# Nanobody swaps against a YbhB/YbcL family protein

The target, a bacterial YbhB/YbcL family Raf kinase inhibitor-like protein: METLTISSPGFSHGEAIPSRHTCDGDDTSPAIVIAKVPQATQSLALVMDDPDAPMGDWVHWVVWNIPPQTREIPEHGLPPKAVQGKNDWHRNSYGGPCPPSGTHRYFFRVYALDTVLKLGSSTTKGDLERAMQGHVLGKGELMGTYKRR

The starting nanobody: QVQLVESGGGLVQAGDSLRVSCAGSGFTFSLYDLGWFRQAPGKEREFVASIRIDGTINYADSVRGRFTISRDNAESMMYLQMNSLKPEDTAVYYCAALDVNPGSRRRRANKFYWGQGTQVTVSS

In silico complex, binder last:
């Protein structure tokens, strides 16, 4: 299992996510920089979630079939062919941090896969994880925090 | 507007079962994620269980295997079946609803709606 390097120009690991990426601002996805992708990679997948949410893990973003050569997912966008699944607001989109109270941790996880996935628009995090089983060549993680203003 | 009313609380003995209910009105029940929370005297309100519009269920570790959450969208009811009750389960139980309208473009209201609560008391 290889380790990908995941970063964002908007915040460092363990630091606050800028408010423009949250419900207190424009609610737009941050840019995600991906390095050390294994040579055999056929696609990338991304999951963002909040383990500190009051009703349990809260899924903010589900993405798959990111082209394997991708080195940056652009702010407020996705590379060609990438597909979004259902977040826990039941939308096929990014939903930014919006904690009801306190400081929450938000994990962006990127997976390098040895295959391209065939999944429908109703795909959740659980569905994606099941489809990735046996196909993960590497993974990486970026964590940011947010507290409502 | 959104209204949630809990019922079915009471005094029971340790080891007993109890079912609490939550009736919803003023909204389309099937478009809301639902949950149960509880608050014991002197403690913060804590998560118990949730059931999402797609049927995904989560439980707090302290109740997993003993409690069962369910929803009946046709009757606008949510239930919590509580088995093998312990004195530590004594609390006011609150139902909660989260607006997750799939067609909404506005996500500003990451807001919970709460009922008034029903008391559950488990004596040893």
């Amino acid at each position: 299992m290889e380790t990908l390097t995941i970063s964002s120009p908007g915040f460092s690991h363990g630091e606050a996510i800028p408010s423009r990426h949250t419900c207190d601002g424009d609610d737009t996805s941050p840019a995600i920089v991906i390095a050390k992708v294994p040579q055999a990679t056929q696609s990338l997948a991304l999951v963002m979630d909040d383990p500190d949410a009051p009703m349990g893990d809260w899924v903010h973003w589900v993405v798959w079939n990111i082209p394997p050569q991708t080195r940056e997912i652009p702010e407020h966008g996705l590379p060609p062919k990438a597909v979004q699944g259902k977040n826990d607001w039941h939308r096929n989109s990014y939903g930014g941090p919006c904690p009801p109270s306190g400081t929450h941790r938000y994990f962006f996880r990127v997976y390098a896969l040895d295959t391209v996935l065939k999944l429908g628009s109703s795909t959740t995090k659980g569905d994606l994880e099941r489809a990735m089983q046996g196909h993960v060549l590497g993974k990486g993680e970026l964590m940011g925090t947010y507290k409502r203003r | 507007q959104v209204q949630l009313v809990e019922s079915g609380g009471g005094l029971v003995q340790a080891g007993d079962s109890l079912r609490v209910s939550c009736a919803g009105s003023g909204f389309t029940f099937s478009l809301y994620d639902l949950g149960w929370f509880r608050q014991a005297p002197g403690k913060e309100r804590e998560f118990v269980a949730s059931i999402r519009i797609d049927g995904t269920i989560n439980y707090a570790d302290s109740v997993r295997g003993r409690f069962t959450i369910s929803r009946d969208n046709a009757e606008s009811m949510m239930y919590l079946q509580m088995n093998s009750l312990k004195p530590e389960d004594t609390a006011v139980y609150y139902c909660a609803a989260l607006d997750v309208n799939p067609g909404s473009r506005r996500r500003r209201a990451n807001k919970f709606y709460w009922g008034q609560g029903t008391q559950v008391t488990v004596s040893s």

The site is mostly loops, including target P54–D57, D88–R91, G95–P100 and a stretch around D27, with W58 on a strand. Numbering is sequential along each chain, not by antibody convention. All structures and binding effects are computed, and none is measured. Each mutant is compared with the working design, the best so far.

## Around target W58

What does R52->F + V100->I + A109->P do? Binder R52 touches target W58, hydrogen-bonds to D57's backbone and salt-bridges D88. Binder V100 touches target W89 and H90; A109 has no steady partner.

Result: Predicted affinity rises sharply, making this the working design. F52 lies against target M55 and W58, I100 against W58 and W89, and P109 against C98, P100 and R148. Better nonpolar packing probably helps, though no swap can be credited alone.

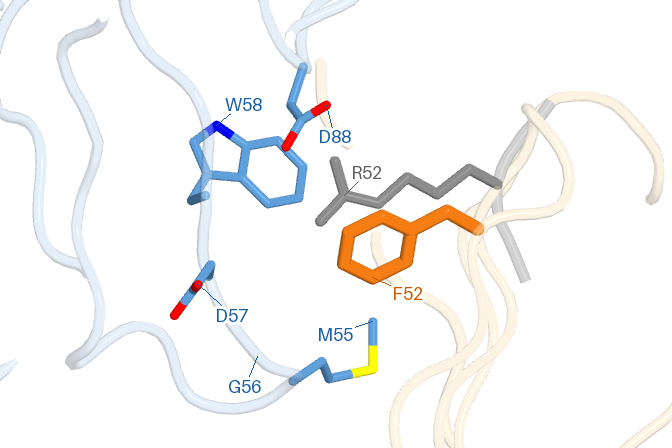
R52->F near target M55, W58 and D88, with the old side chain gray, the new orange and the target blue. Throughout, dashed lines are the polar contacts of just the one model drawn; some don't hold up in repeat predictions, and the text doesn't count them.

What follows from F52->N? In CDR2, binder F52 covers target M55 and W58.

Result: Predicted affinity is far lower, and the model finds no reliable pose. A small polar amide probably cannot cover this greasy patch.

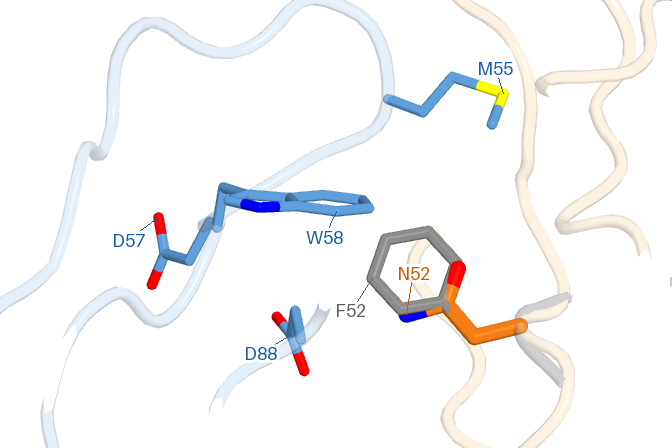
F52->N, laid onto the earlier pose, near target M55 and W58.

## CDR3 and the loops near target D27

How does R106->L + R107->A + N110->K fare? Binder R106 sits near the like-charged target R148, and N110 hydrogen-bonds to target W89. Binder R107 salt-bridges target D27, hydrogen-bonds to G96's backbone and touches C23, W89 and G95.

Result: Predicted affinity falls steeply, leaving the placement uncertain. Losing R107's network is a plausible cause, but three residues change together.

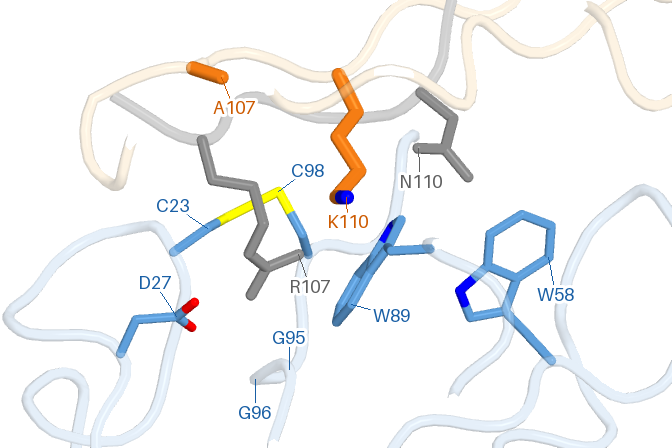
R107->A + N110->K near target D27, W89 and G96.

What about D33->Y + F52->I + R107->K? Binder D33 touches target W58, F52 covers M55 and W58, and R107 reaches D27 and G96.

Result: Predicted affinity is much lower. Y33 adds hydrogen bonds to target H90 and D88's backbone, but I52 makes no lasting contact and K107 only bonds to G25's backbone. Binder S50 and N58 lose their bonds to target M55. The losses apparently outweigh the gains.

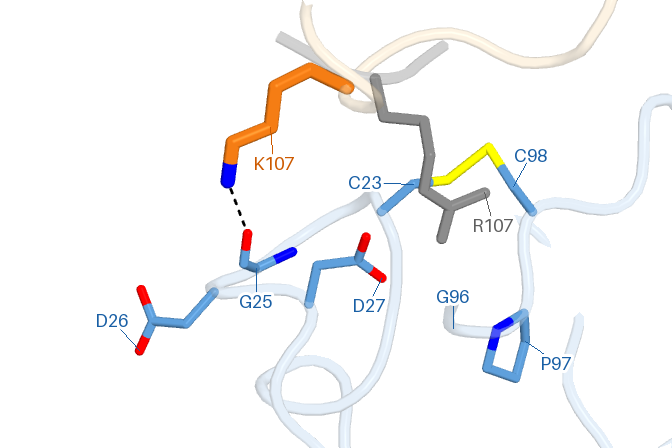
R107->K near target G25, D27 and G96.

And R107->L alone? Binder R107 both packs against target W89 and pairs with D27.

Result: Predicted affinity drops heavily, with no dependable pose. Leucine offers neither charge nor side-chain hydrogen bonds, which this spot likely needs.

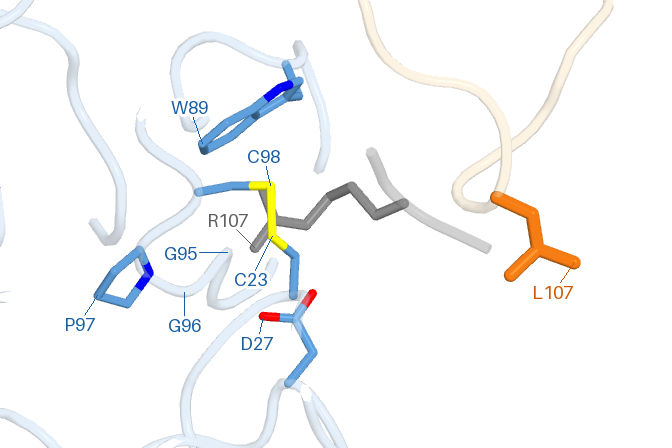
R107->L, laid onto the earlier pose, near target D27, W89 and G96.

## The M55–W58 patch

What does L34->I change? Binder L34, in CDR1, only grazes target M55.

Result: Predicted affinity holds about level, and the working design stays. I34 is just as peripheral, which probably explains the tolerance.

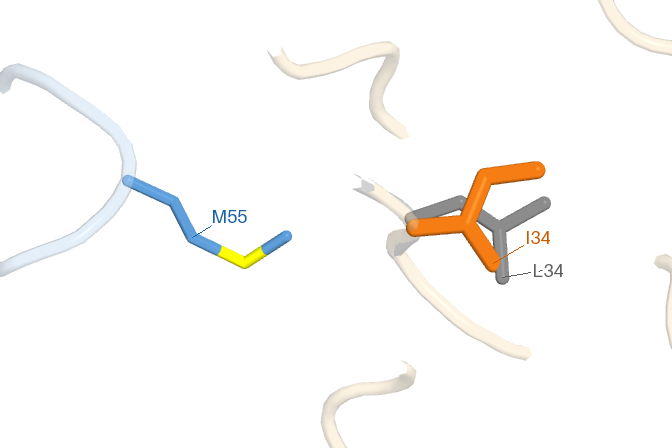
L34->I beside target M55.

How does F52->R + I53->L + L98->F compare? Binder F52 and L98 both rest on target M55 and W58, and I53 on H90.

Result: Predicted affinity is far lower, and no convincing pose emerges. Losing the ring at 52 or crowding at 98 could be responsible.

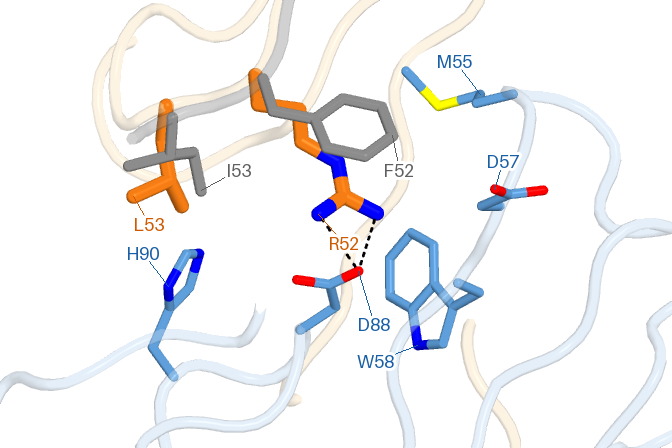
F52->R + I53->L near target M55, W58 and H90.

What happens with G35->L + I53->Y + N58->G? Binder G35 skims target M55, I53 touches H90, and N58 hydrogen-bonds to M55's backbone.

Result: Predicted affinity falls a long way, and the model cannot settle on a pose. Added bulk at 35 or 53 may obstruct the fit.

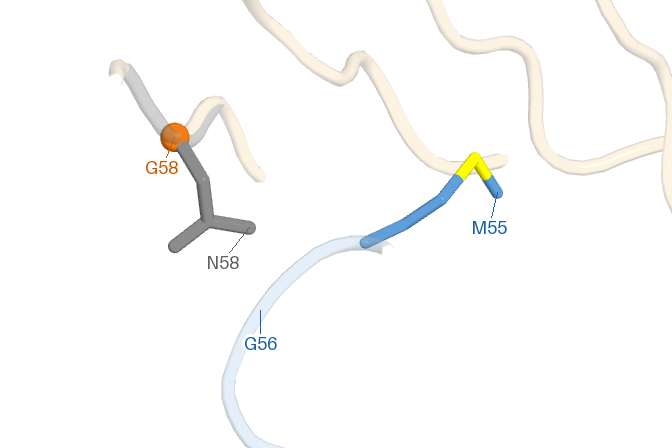
N58->G, laid onto the earlier pose, near target M55 and G56.

What comes of F52->R + I100->V + N101->D? Binder F52 and I100 together span target M55, W58 and W89; N101 has no regular partner.

Result: Predicted affinity is much lower. R52 regains its bonds to target D57 and D88, but V100 touches only W58, D101 merely brushes R91, and P109 leaves target P100. The restored salt bridge seemingly cannot make up for thinner packing.

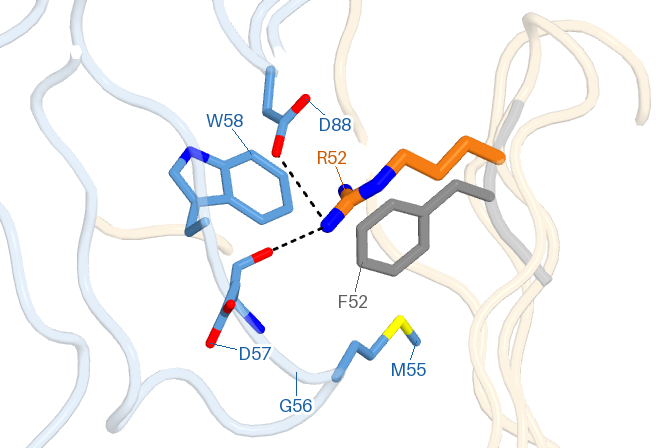
F52->R near target D57, W58 and D88.

How does L98->E fare? Binder L98, in CDR3, lies against target M55 and W58.

Result: Predicted affinity rises, and E98 joins the working design. It keeps both contacts, presumably through its carbon stem. Binder D54 now touches target H90 and F112 reaches target P100, while N58 loses its bond to M55. These contacts do not clearly explain the gain.

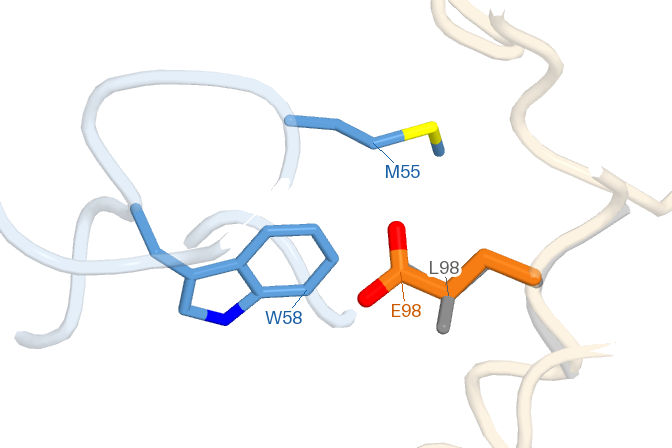
L98->E beside target M55 and W58.

## CDR2 and the acidic edge

What does D33->N + T56->R + R108->K do? Binder D33 now lightly touches target M55 and W58, T56 lacks a steady partner, and R108 grazes target C98.

Result: Predicted affinity is higher, so all three carry forward. R56 salt-bridges target D88 and hydrogen-bonds to D57's backbone, as R52 once did, while N33 and K108 remain marginal. Binder N58 regains its bond and N110 meets target W58. Combining polar contacts with F52's packing probably helps, though R56 is not tested alone.

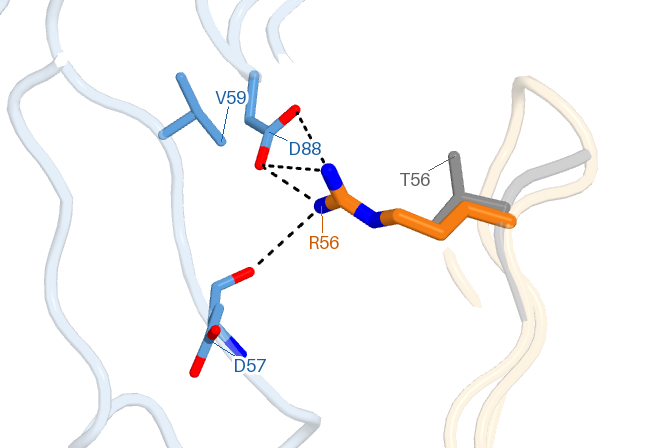
T56->R near target D57 and D88.

What about D54->E + I100->V + R106->N? Binder D54 sits near the like-charged target D88, and I100 touches W58 and W89. Binder R106 now hydrogen-bonds to the backbone of target C23 and D24.

Result: Predicted affinity falls. E54 keeps the charge mismatch, V100 loses target W89, and N106 has no stable contact. The shorter side chains at 100 and 106 likely lack reach.

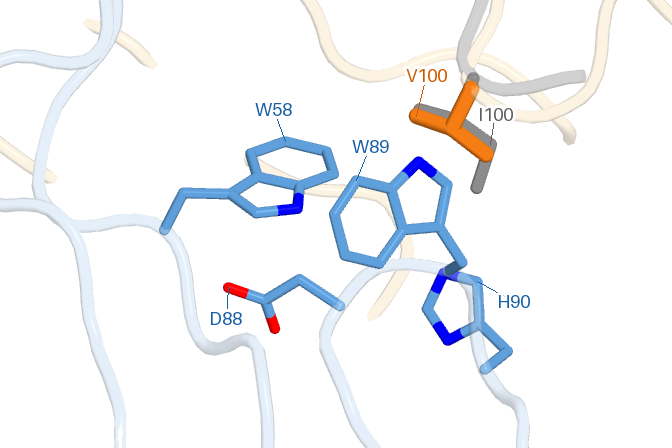
I100->V near target W58 and W89.

How does G35->E + D54->G + R56->S turn out? Binder G35 is just within reach of target M55, D54 neighbours D88, and R56 binds D57 and D88.

Result: A large drop in predicted affinity comes with an unreliable pose. Losing R56's bonds or forcing a charge beside target M55 may outweigh any relief from removing D54.

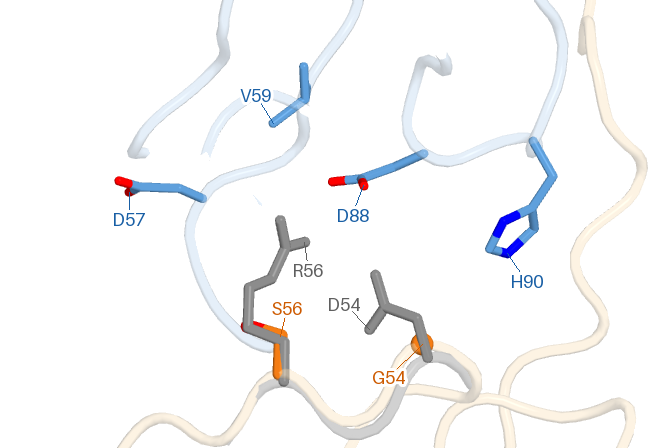
R56->S + D54->G, laid onto the earlier pose, near target D57 and D88.

## The surfaces around target M55 and P100

What follows from F52->Y + P109->K + F112->V? Binder F52 covers target M55 and W58, P109 meets C98, P100 and R148, and F112 touches P54, M55 and P100.

Result: Predicted affinity is far lower. Y52 keeps target W58 and bonds to the G56 and D57 backbone, but leaves M55. K109 only skims its partners, and V112 loses steady contact. New backbone bonds from binder N101 and P102 to target R91 apparently cannot offset the lost packing.

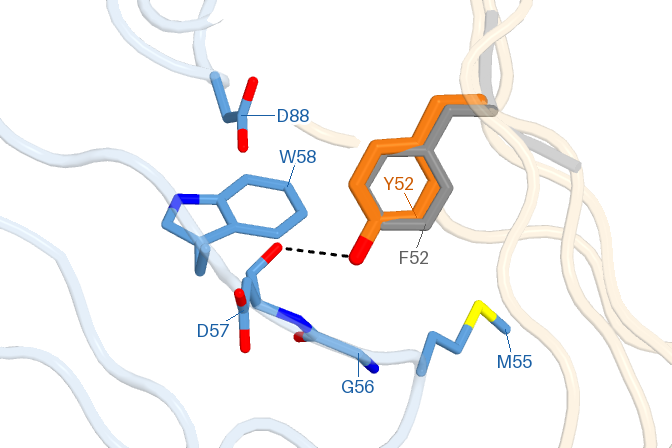
F52->Y near target M55, G56, D57 and W58.

What does N58->D change? Binder N58 hydrogen-bonds to the backbone of target M55.

Result: Predicted affinity is essentially unchanged, and N58 stays. D58 loses the bond and just brushes target G56, suggesting that bond contributes little.

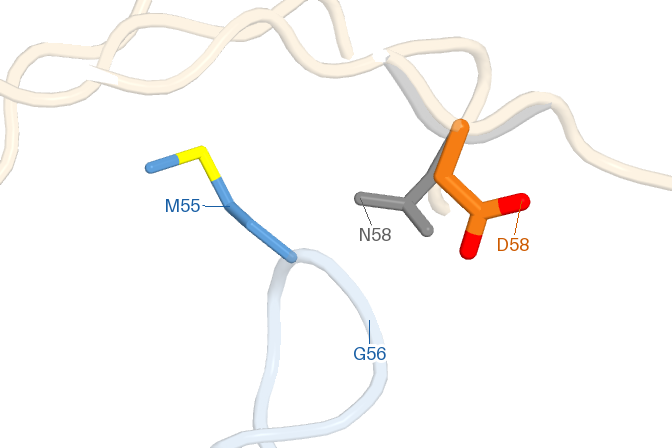
N58->D near target M55 and G56.

## What this target wants

The best design carries D33->N + R52->F + T56->R + L98->E + V100->I + R108->K + A109->P, and its predicted affinity is far higher than the start's.

Its sequence: QVQLVESGGGLVQAGDSLRVSCAGSGFTFSLYNLGWFRQAPGKEREFVASIFIDGRINYADSVRGRFTISRDNAESMMYLQMNSLKPEDTAVYYCAAEDINPGSRRRKPNKFYWGQGTQVTVSS

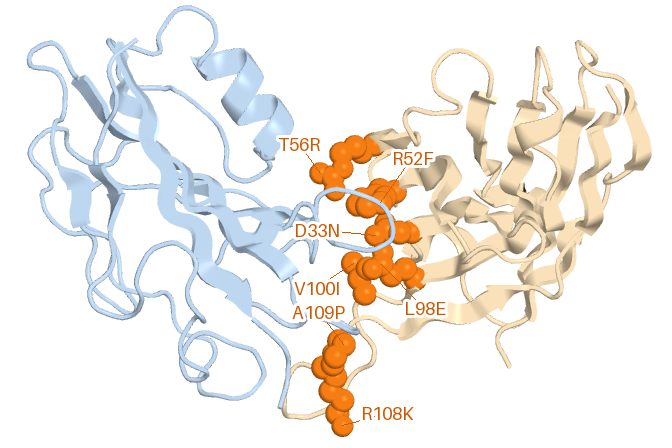
The final complex, target pale blue and binder pale orange, with changed side chains as orange spheres.

The predictions favor nonpolar cover for the target's exposed methionine, tryptophans and prolines. Binder F37, F47, F52 and F112 surround target M55, I100 spans W58 and W89, and P109 meets C98 and P100. At binder position 98, beside this patch, they prefer glutamate to leucine.

They also favor arginines that pair with an aspartate while bonding to backbone: binder R107 with target D27 and G96, and R56 with D88 and D57.

Single swaps argue against a small polar residue at binder 52 and leucine at 107. Grouped swaps warn, less certainly, against enlarging G35, shortening I100 or F112, and replacing R56 or P109. Binder positions 34 and 58 tolerate the conservative changes tried.